Biochemist: The target is a response regulatory domain-containing protein: MTATILLIDDNAVQVATRQAILRRAGYYAIAVLNPKQALDQFQGSGFAAPIDLVITDHIMPGMNGSEFVSQLRQTQPLLPVLVISGLEEAEDEYTGLNVLFRLKPLPPDNLLASVDSLVAHPA

The starting antibody Fv, numbered sequentially along each chain, is: VH: QVQLVQSGAEVKKPGASVKVSCKASGYTFTDYLIHWVRQAPGQGLEWMGYIDPENGKTKYNEKFKGKATMTSDTSASTAYMELSSLRSDDTAVYYCARGDAKHYSALTYWGQGTTVTVSS VL: DIVMTQSPSTLSASVGDRVTITCKASQSIFFVLAWYQQKPGKAPKLLISDAKNLESGVPSRFSGSGSGTEFTLTISSLQPDDFATYFCQQYFRRLWTFGQGTKLEIK

Predicted starting complex, target first:
């Protein structure tokens, strides 16, 4: 019943807010501010619990969301991914990567509805 | 409360153009996309494209590029769709529609439809 | 391009029947699918969004299920008001693609 959500976002305030929303709704939520660090954990010893959904921002220093997901898909072809972006045009970068793409702002109720649907209905 | 009211039926000859209007009320016009959907007689629904009244950006179904032009007038809360170089197979009912969210939304609200008839 | 294929194209049924209409997507659209009802001379009416979310005012005999590439609209006990054409529609990639429709007729 309790799904574990991985949040990847270099914006500490935004990630903390989303983490609180998810935890209040009954999810476990792990936050990582660096997408490269998240990839290293997937490729290495892994996380303390299986990840049921990844939520990633698009604009991040060093590695954007599409670069992160491209690499993630090498070992995680079926893991649900939600991308949240302020850039409409970034959606095309995720073609073929099997993600759900949503534009900012994404209000708490819409975030939770997307998460609930993704963990219940993996692609 | 949300309403989309479309202009009346049109009868046109081949080669003419027609401009259908969709007047929105009951919400902030610039907060949502206006979609256009076609239904030829006895046929299914075809998504034609949308306009974003906030910035004037459009997205067209490839089938309708060059045929349809979508515009809006934010001061009148009205969206428009113009069909050019009309042919008999452009005869259809044309709907405007709006979702419950700006992006990635099903079409919750529909105009009443505008019948465009192209005959010689 | 994502193609939406409905089956059957026409369905004959009696009041009280349980009916099922299927929609298949040419690629995964997750849950991003809607169902519409349309009666002659009327605009389509949204019944279900995001595969399973019943719209306000829609009778509870309507239900949606499925994810990925296969989706189902079910009417648990058919009423006279339910004889209409039904359309599925994906909105996954900011392209709104309709299925070809299923006409539900009285037997």
């Amino acid at each position: 019943m309790t799904a574990t959500i991985l949040l990847i976002d270099d914006n500490a305030v935004q990630v903390a807010t989303r983490q609180a929303i998810l935890r209040r709704a009954g999810y476990y939520a792990i936050a990582v501010l660096n997408p490269k660090q998240a990839l290293d954990q997937f490729q290495g010893s892994g996380f303390a619990a299986p990840i049921d959904l990844v939520i990633t921002d698009h604009i991040m220093p060093g590695m954007n969301g599409s670069e992160f997901v491209s690499q993630l898909r090498q070992t995680q072809p079926l893991l649900p991914v939600l991308v949240i972006s302020g850039l409409e045009e970034a959606e095309d970068e995720y073609t073929g990567l099997n993600v759900l793409f949503r534009l900012k702002p994404l209000p708490p109720d819409n975030l939770l509805a997307s998460v609930d649907s993704l963990v219940a209905h993996p692609a | 409360q949300v309403q989309l009211v479309q202009s009346g039926a049109e009868v046109k000859k081949p080669g003419a153009s027609v401009k259908v209007s969709c007047k929105a009320s009951g919400y902030t016009f610039t907060d949502y996309l206006i979609h256009w959907v076609r239904q030829a007689p006895g046929q299914g629904l075809e998504w034609m494209g949308y306009i974003d009244p906030e910035n004037g950006k459009t997205k067209y179904n490839e089938k309708f590029k060059g045929k349809a032009t979508m515009t809006s007038d934010t001061s009148a809360s009205t969206a428009y769709m113009e069909l050019s170089s009309l042919r008999s197979d452009d005869t259809a009912v044309y709907y405007c529609a709006r979702g419950d969210a700006k992006h990635y939304s099903a079409l919750t609200y529909w105009g009443q439809g505008t019948t465009v008839t192209v005959s010689s | 391009d994502i193609v939406m294929t409905q089956s059957p194209s026409t369905l004959s049924a009696s009041v009280g029947d349980r009916v099922t209409i299927t929609c298949k997507a040419s690629q995964s659209i997750f849950f991003v699918l809607a169902w519409y009802q349309q009666k002659p001379g009327k605009a389509p009416k949204l019944l279900i969004s995001d595969a399973k979310n019943l719209e306000s005012g829609v009778p509870s005999r309507f239900s949606g299920s499925g994810s990925g590439t296969e989706f189902t609209l079910t009417i648990s006990s058919l009423q006279p008001d339910d004889f209409a054409t039904y359309f599925c529609q994906q909105y996954f990639r900011r392209l709104w693609t309709f299925g070809q429709g299923t006409k539900l007729e009285i037997k």

All structures and outcomes here are computed predictions, not measurements.

I can only afford candidates that improve binding. Does heavy H103Y/light F31T/light K52Q qualify?

Structural biologist: It doesn't; predicted binding drops sharply. In the starting design, heavy H103 rests on target L103, light F31 on target L100, S114, S117 and L118, and light K52 on target H121. Threonine probably covers less of that partly hydrophobic patch than phenylalanine, but the candidate has no reliable pose, and I can't single out one substitution.

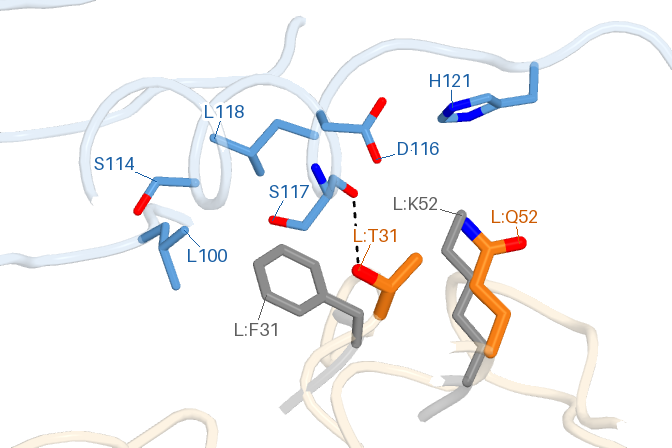
Light F31T/K52Q near target L100, S117, L118 and H121, with old side chains gray, new ones orange and target residues blue. The close-ups each come from a single predicted structure, whose polar contacts are dashed; the text follows the consensus of the predictions, so the two can differ.

Biochemist: What is the effect of heavy Y104W/light F30T/light F31Y?

Structural biologist: Negative, and strongly so in the prediction. Heavy Y104 hydrogen-bonds to target E91 and lies along strand residues F101, R102 and L103, while light F30 meets target N98, V99, L118 and A123. Along with light F31, these aromatics all change size or polarity together, and no convincing bound arrangement emerges.

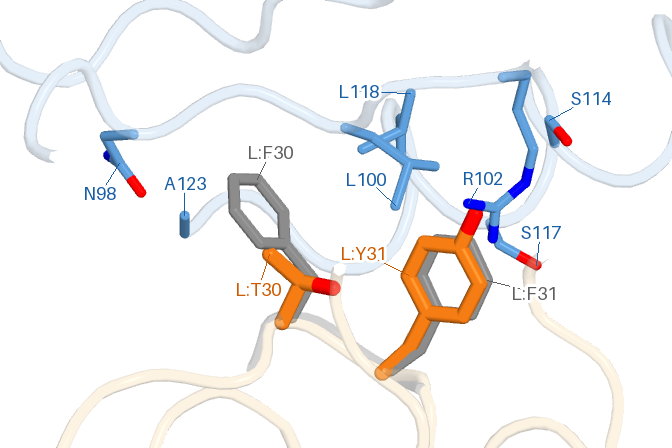
Light F30T/F31Y, overlaid on the earlier pose, near target N98, L100, S117 and L118.

Biochemist: Does heavy Y104W/light V32R/light R93K weaken binding?

Structural biologist: Yes, it is predicted to, severely. Light V32 only grazes target L100 and R102, and arginine there could bring like charges together. Light R93 forms a salt bridge with target E91 that the shorter lysine might miss, and tryptophan may crowd heavy 104. Without a dependable pose, these remain guesses.

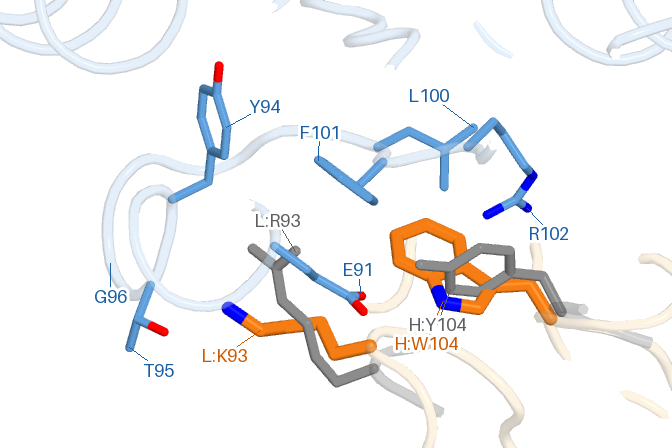
Heavy Y104W/light R93K, overlaid on the earlier pose, near target E91, F101 and R102.

Biochemist: Does heavy Y104E/light F31N/light R93Y make the binder less effective?

Structural biologist: Yes, much less effective as modelled, and its placement is uncertain. Target E91 loses a positive partner at light 93 and would face another carboxylate at heavy 104. Light 31 also trades a hydrophobic ring for a small amide. Any of these could contribute.

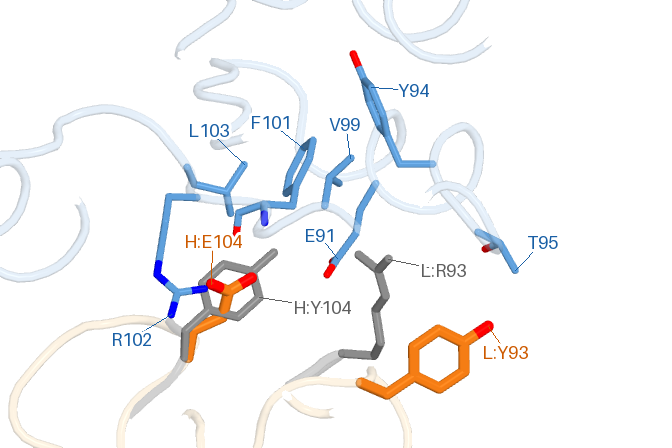
Heavy Y104E/light R93Y, overlaid on the earlier pose, near target E91, F101, R102 and L103.

Biochemist: Does light F31M alone earn a place in my budget?

Structural biologist: It doesn't; expected binding goes down. Methionine is still hydrophobic, yet the complex no longer settles into a clear pose. I infer that the surface around target L100 and L118 prefers a flat, rigid ring to a flexible chain.

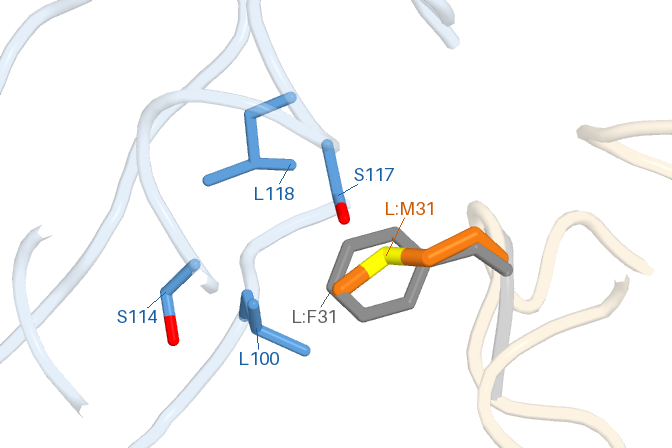
Light F31M beside target L100, S114, S117 and L118.

Biochemist: What is your verdict on heavy Y50F/heavy H103F/light F30E?

Structural biologist: Negative, with a large predicted loss. Heavy Y50, in CDR-H2, only brushes target E88, and heavy H103 leans on target L103; both lose polar groups. Glutamate at light 30 would put a charge against target V99 and L118, which is plausibly costly, but there is no trustworthy structure to check.

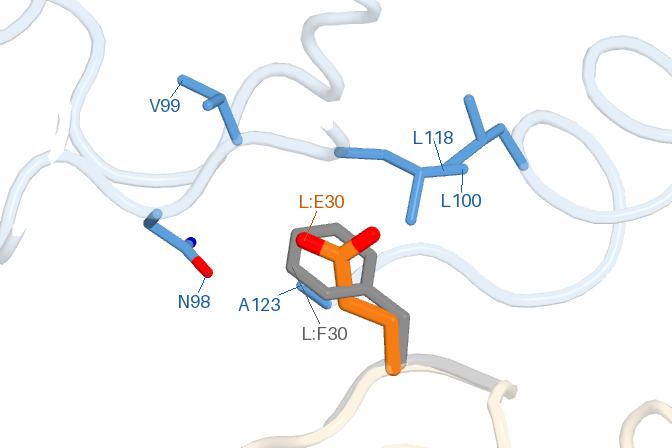
Light F30E, overlaid on the earlier pose, near target N98, V99, L100 and L118.

Biochemist: Does light F30W weaken binding?

Structural biologist: Yes, the computed loss is large, and the pose becomes unclear. Tryptophan keeps this CDR-L1 position aromatic, so aromaticity isn't sufficient. Its larger ring system may not fit where phenylalanine sits, between target N98, V99 and L118.

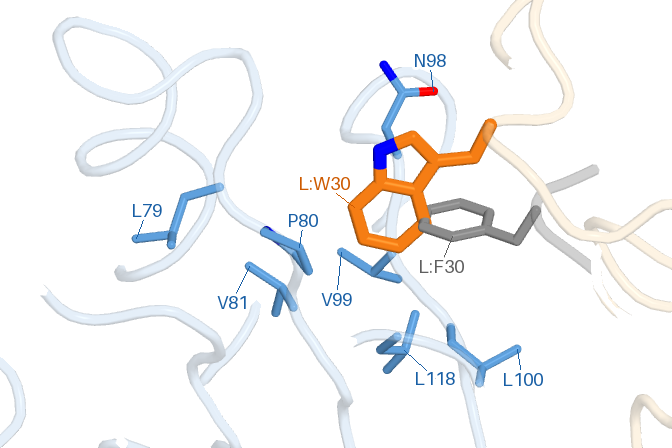
Light F30W beside target N98, V99, L100 and L118.

Biochemist: Is the binder less effective with heavy Y104H/light F30M/light F31Y?

Structural biologist: Yes, it is predicted to be less effective. Histidine offers the target strand a smaller ring, methionine removes the ring beside target V99, and tyrosine adds a hydroxyl near target L100 and L118. These are fairly conservative substitutions, but the candidate can't be placed with confidence, and their effects can't be separated.

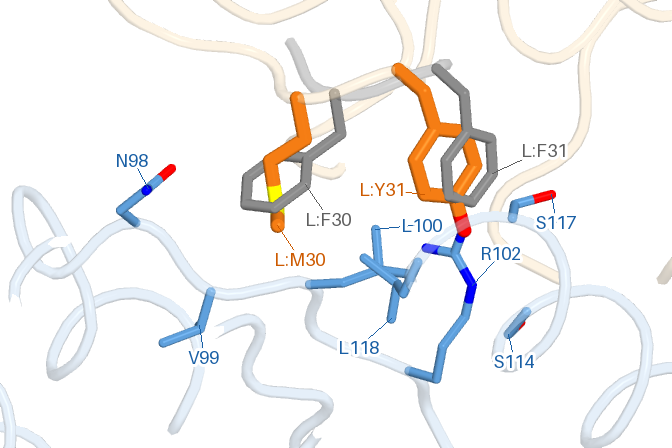
Light F30M/F31Y near target V99, L100, S117 and L118.

Biochemist: Does light F92V qualify for the budget?

Structural biologist: It qualifies; predicted binding goes up, and this becomes the current lead. Light F92, in CDR-L3, rests against target L100. Valine gives up that contact, and its backbone hydrogen-bonds to target R102. Light F30 now reaches target L100, while light R94 gains a hydrogen bond to the backbone of target E88 and another from its own backbone to target E91. Light K52 loses touch with target H121. The smaller side chain seems to let the loop seat more closely.

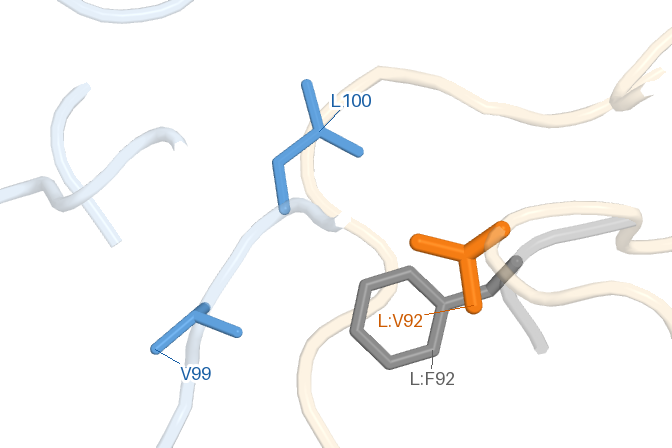
Light F92V beside target V99 and L100.

Biochemist: On that background, what is the effect of light F31L/K52S/R94P?

Structural biologist: Negative; modelled binding falls far below the current lead, with no well-defined pose. Light K52 has no persistent contact to lose, but light R94 forms salt bridges with target E88 and E91. Proline removes both that charge and the backbone NH, while leucine removes the ring at light 31. The damage may well be shared.

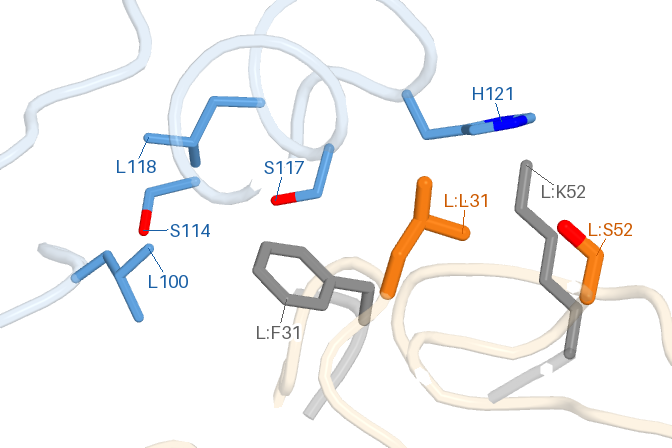
Light F31L/K52S near target L100, S117, L118 and H121.

Biochemist: Does heavy Y104Q weaken binding?

Structural biologist: Yes, greatly, according to the prediction. In the current lead, this CDR-H3 tyrosine lies against target E91, F101, R102 and L103. With glutamine, no reliable arrangement appears. An amide can form hydrogen bonds, but presumably can't replace the broad face of the ring.

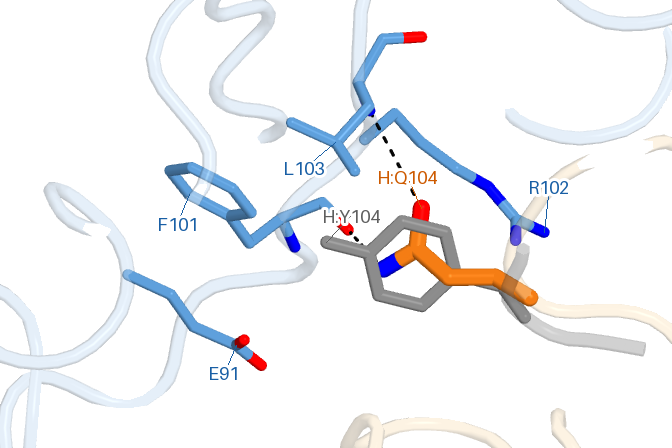
Heavy Y104Q beside target E91, F101, R102 and L103.

Biochemist: Does light S28M/K52Q/W96R render the binder less effective?

Structural biologist: No, it is predicted to be far more effective, and these substitutions join light F92V in the current lead. Light S28 hardly reaches target N98, whereas the longer methionine lies against it. Elsewhere, heavy H103 gains a hydrogen bond to target E88, and light R94 adds a salt bridge to target D92. Light 52 and 96 make no lasting target contact before or after, so the contacts don't explain their part. They might act indirectly, and no single substitution can take the credit.

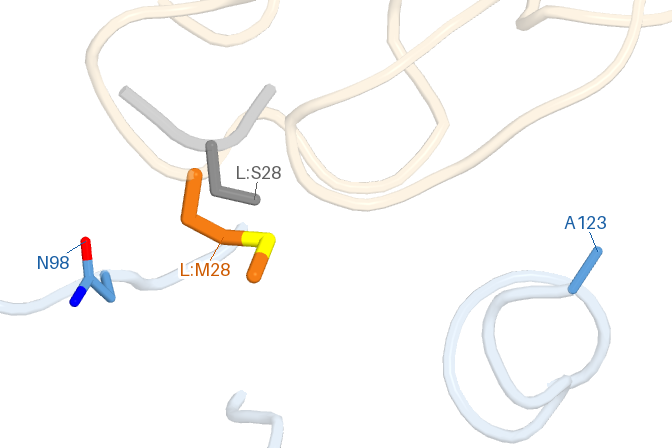
Light S28M near target N98 and A123.

Biochemist: Would light F30L be worth paying for?

Structural biologist: No; computed binding falls steeply. In the current lead, light F30 spans target N98, V99, L100 and L118, and leucine keeps only L100. Heavy Y104 gains packing against target E91, but heavy H103 loses its bond to target E88. Leucine apparently lacks the reach and shape to fill the site.

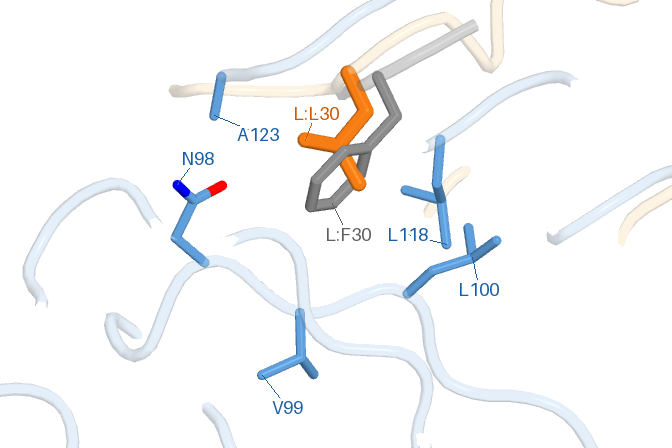
Light F30L beside target N98, V99, L100 and L118.

Biochemist: And the effect of light F30V?

Structural biologist: Negative, by a wide predicted margin. Valine merely skims target N98 and L118, probably leaving the hydrophobic patch underfilled. Heavy Y104 again picks up packing against target E91, which doesn't compensate.

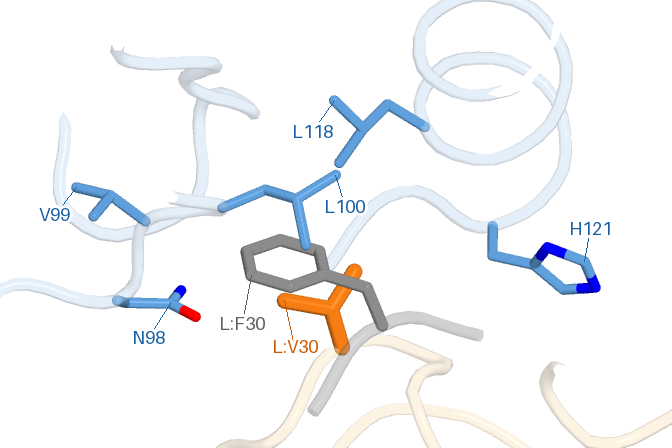
Light F30V beside target N98, V99, L100 and L118.

Biochemist: Does heavy Y104F weaken binding?

Structural biologist: Yes, it is expected to. The ring stays against target R102 and L103 and adds F101, but without the hydroxyl, the hydrogen bond to target E91 disappears. Heavy H103 also loses its bond to target E88. This suggests that the hydroxyl contributes something beyond the ring's packing.

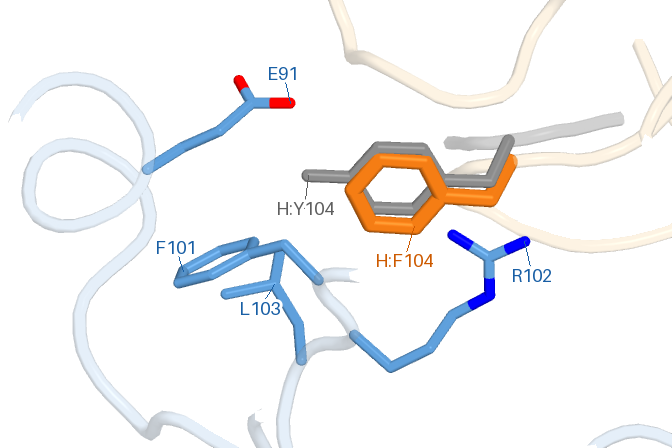
Heavy Y104F beside target E91, F101, R102 and L103.

Biochemist: Does light R94N leave the binder less effective?

Structural biologist: Yes, far less effective in the prediction. Asparagine keeps the packing and backbone hydrogen bond with target E91, and it hydrogen-bonds to target E88, where heavy Y50 also replaces heavy H103 as a partner. But the salt bridges to target E88, E91 and D92 vanish. Neutral hydrogen bonds seem a poor exchange for positive charge on this acidic helix.

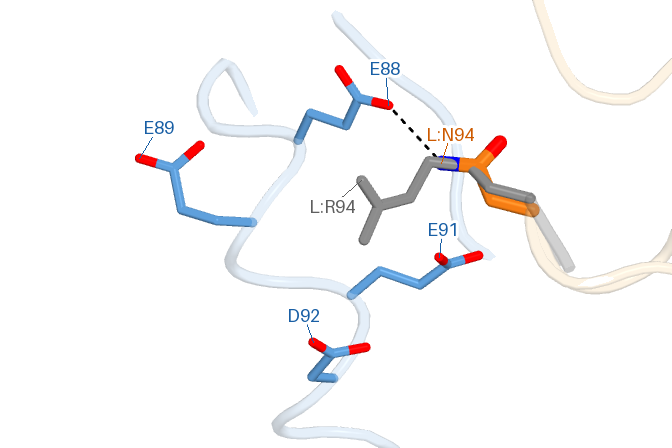
Light R94N near target E88, E89, E91 and D92.

Biochemist: Which candidate ranks highest overall?

Structural biologist: The one carrying light S28M/K52Q/F92V/W96R. Its interface is confidently modelled, and its predicted binding is far better than the starting design's. Its sequence is: VH: QVQLVQSGAEVKKPGASVKVSCKASGYTFTDYLIHWVRQAPGQGLEWMGYIDPENGKTKYNEKFKGKATMTSDTSASTAYMELSSLRSDDTAVYYCARGDAKHYSALTYWGQGTTVTVSS VL: DIVMTQSPSTLSASVGDRVTITCKASQMIFFVLAWYQQKPGKAPKLLISDAQNLESGVPSRFSGSGSGTEFTLTISSLQPDDFATYFCQQYVRRLRTFGQGTKLEIK

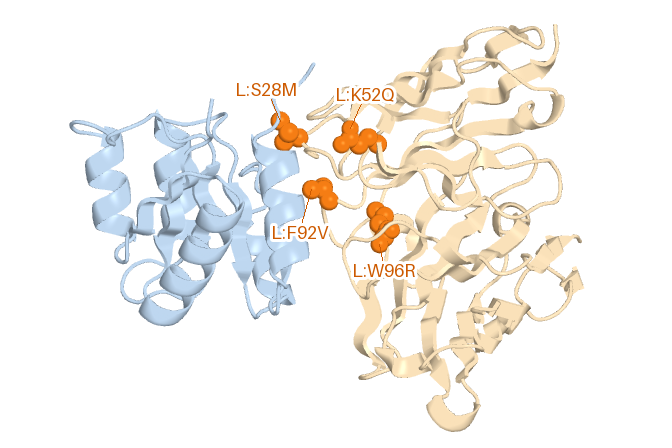
The whole final complex, with the target pale blue, the binder pale orange and the side chains of light S28M/K52Q/F92V/W96R as orange spheres.

Biochemist: So what does this target want from a binder?

Structural biologist: The predictions favor phenylalanines at light 30 and 31, over the patch around target V99, L100, S117 and L118. They favor tyrosine at heavy 104, with its ring on target R102 and L103 and its hydroxyl toward E91, and arginine at light 94, facing target E88, E91 and D92. Valine does better than phenylalanine at light 92. Heavy H103, light M28 and light R93 add supporting contacts, though none is varied alone, and light Q52 and R96 are favored only as a set with light M28.

The predictions argue against shrinking or enlarging light 30, removing the ring at light 31, stripping the ring or hydroxyl from heavy 104, and neutralizing light 94.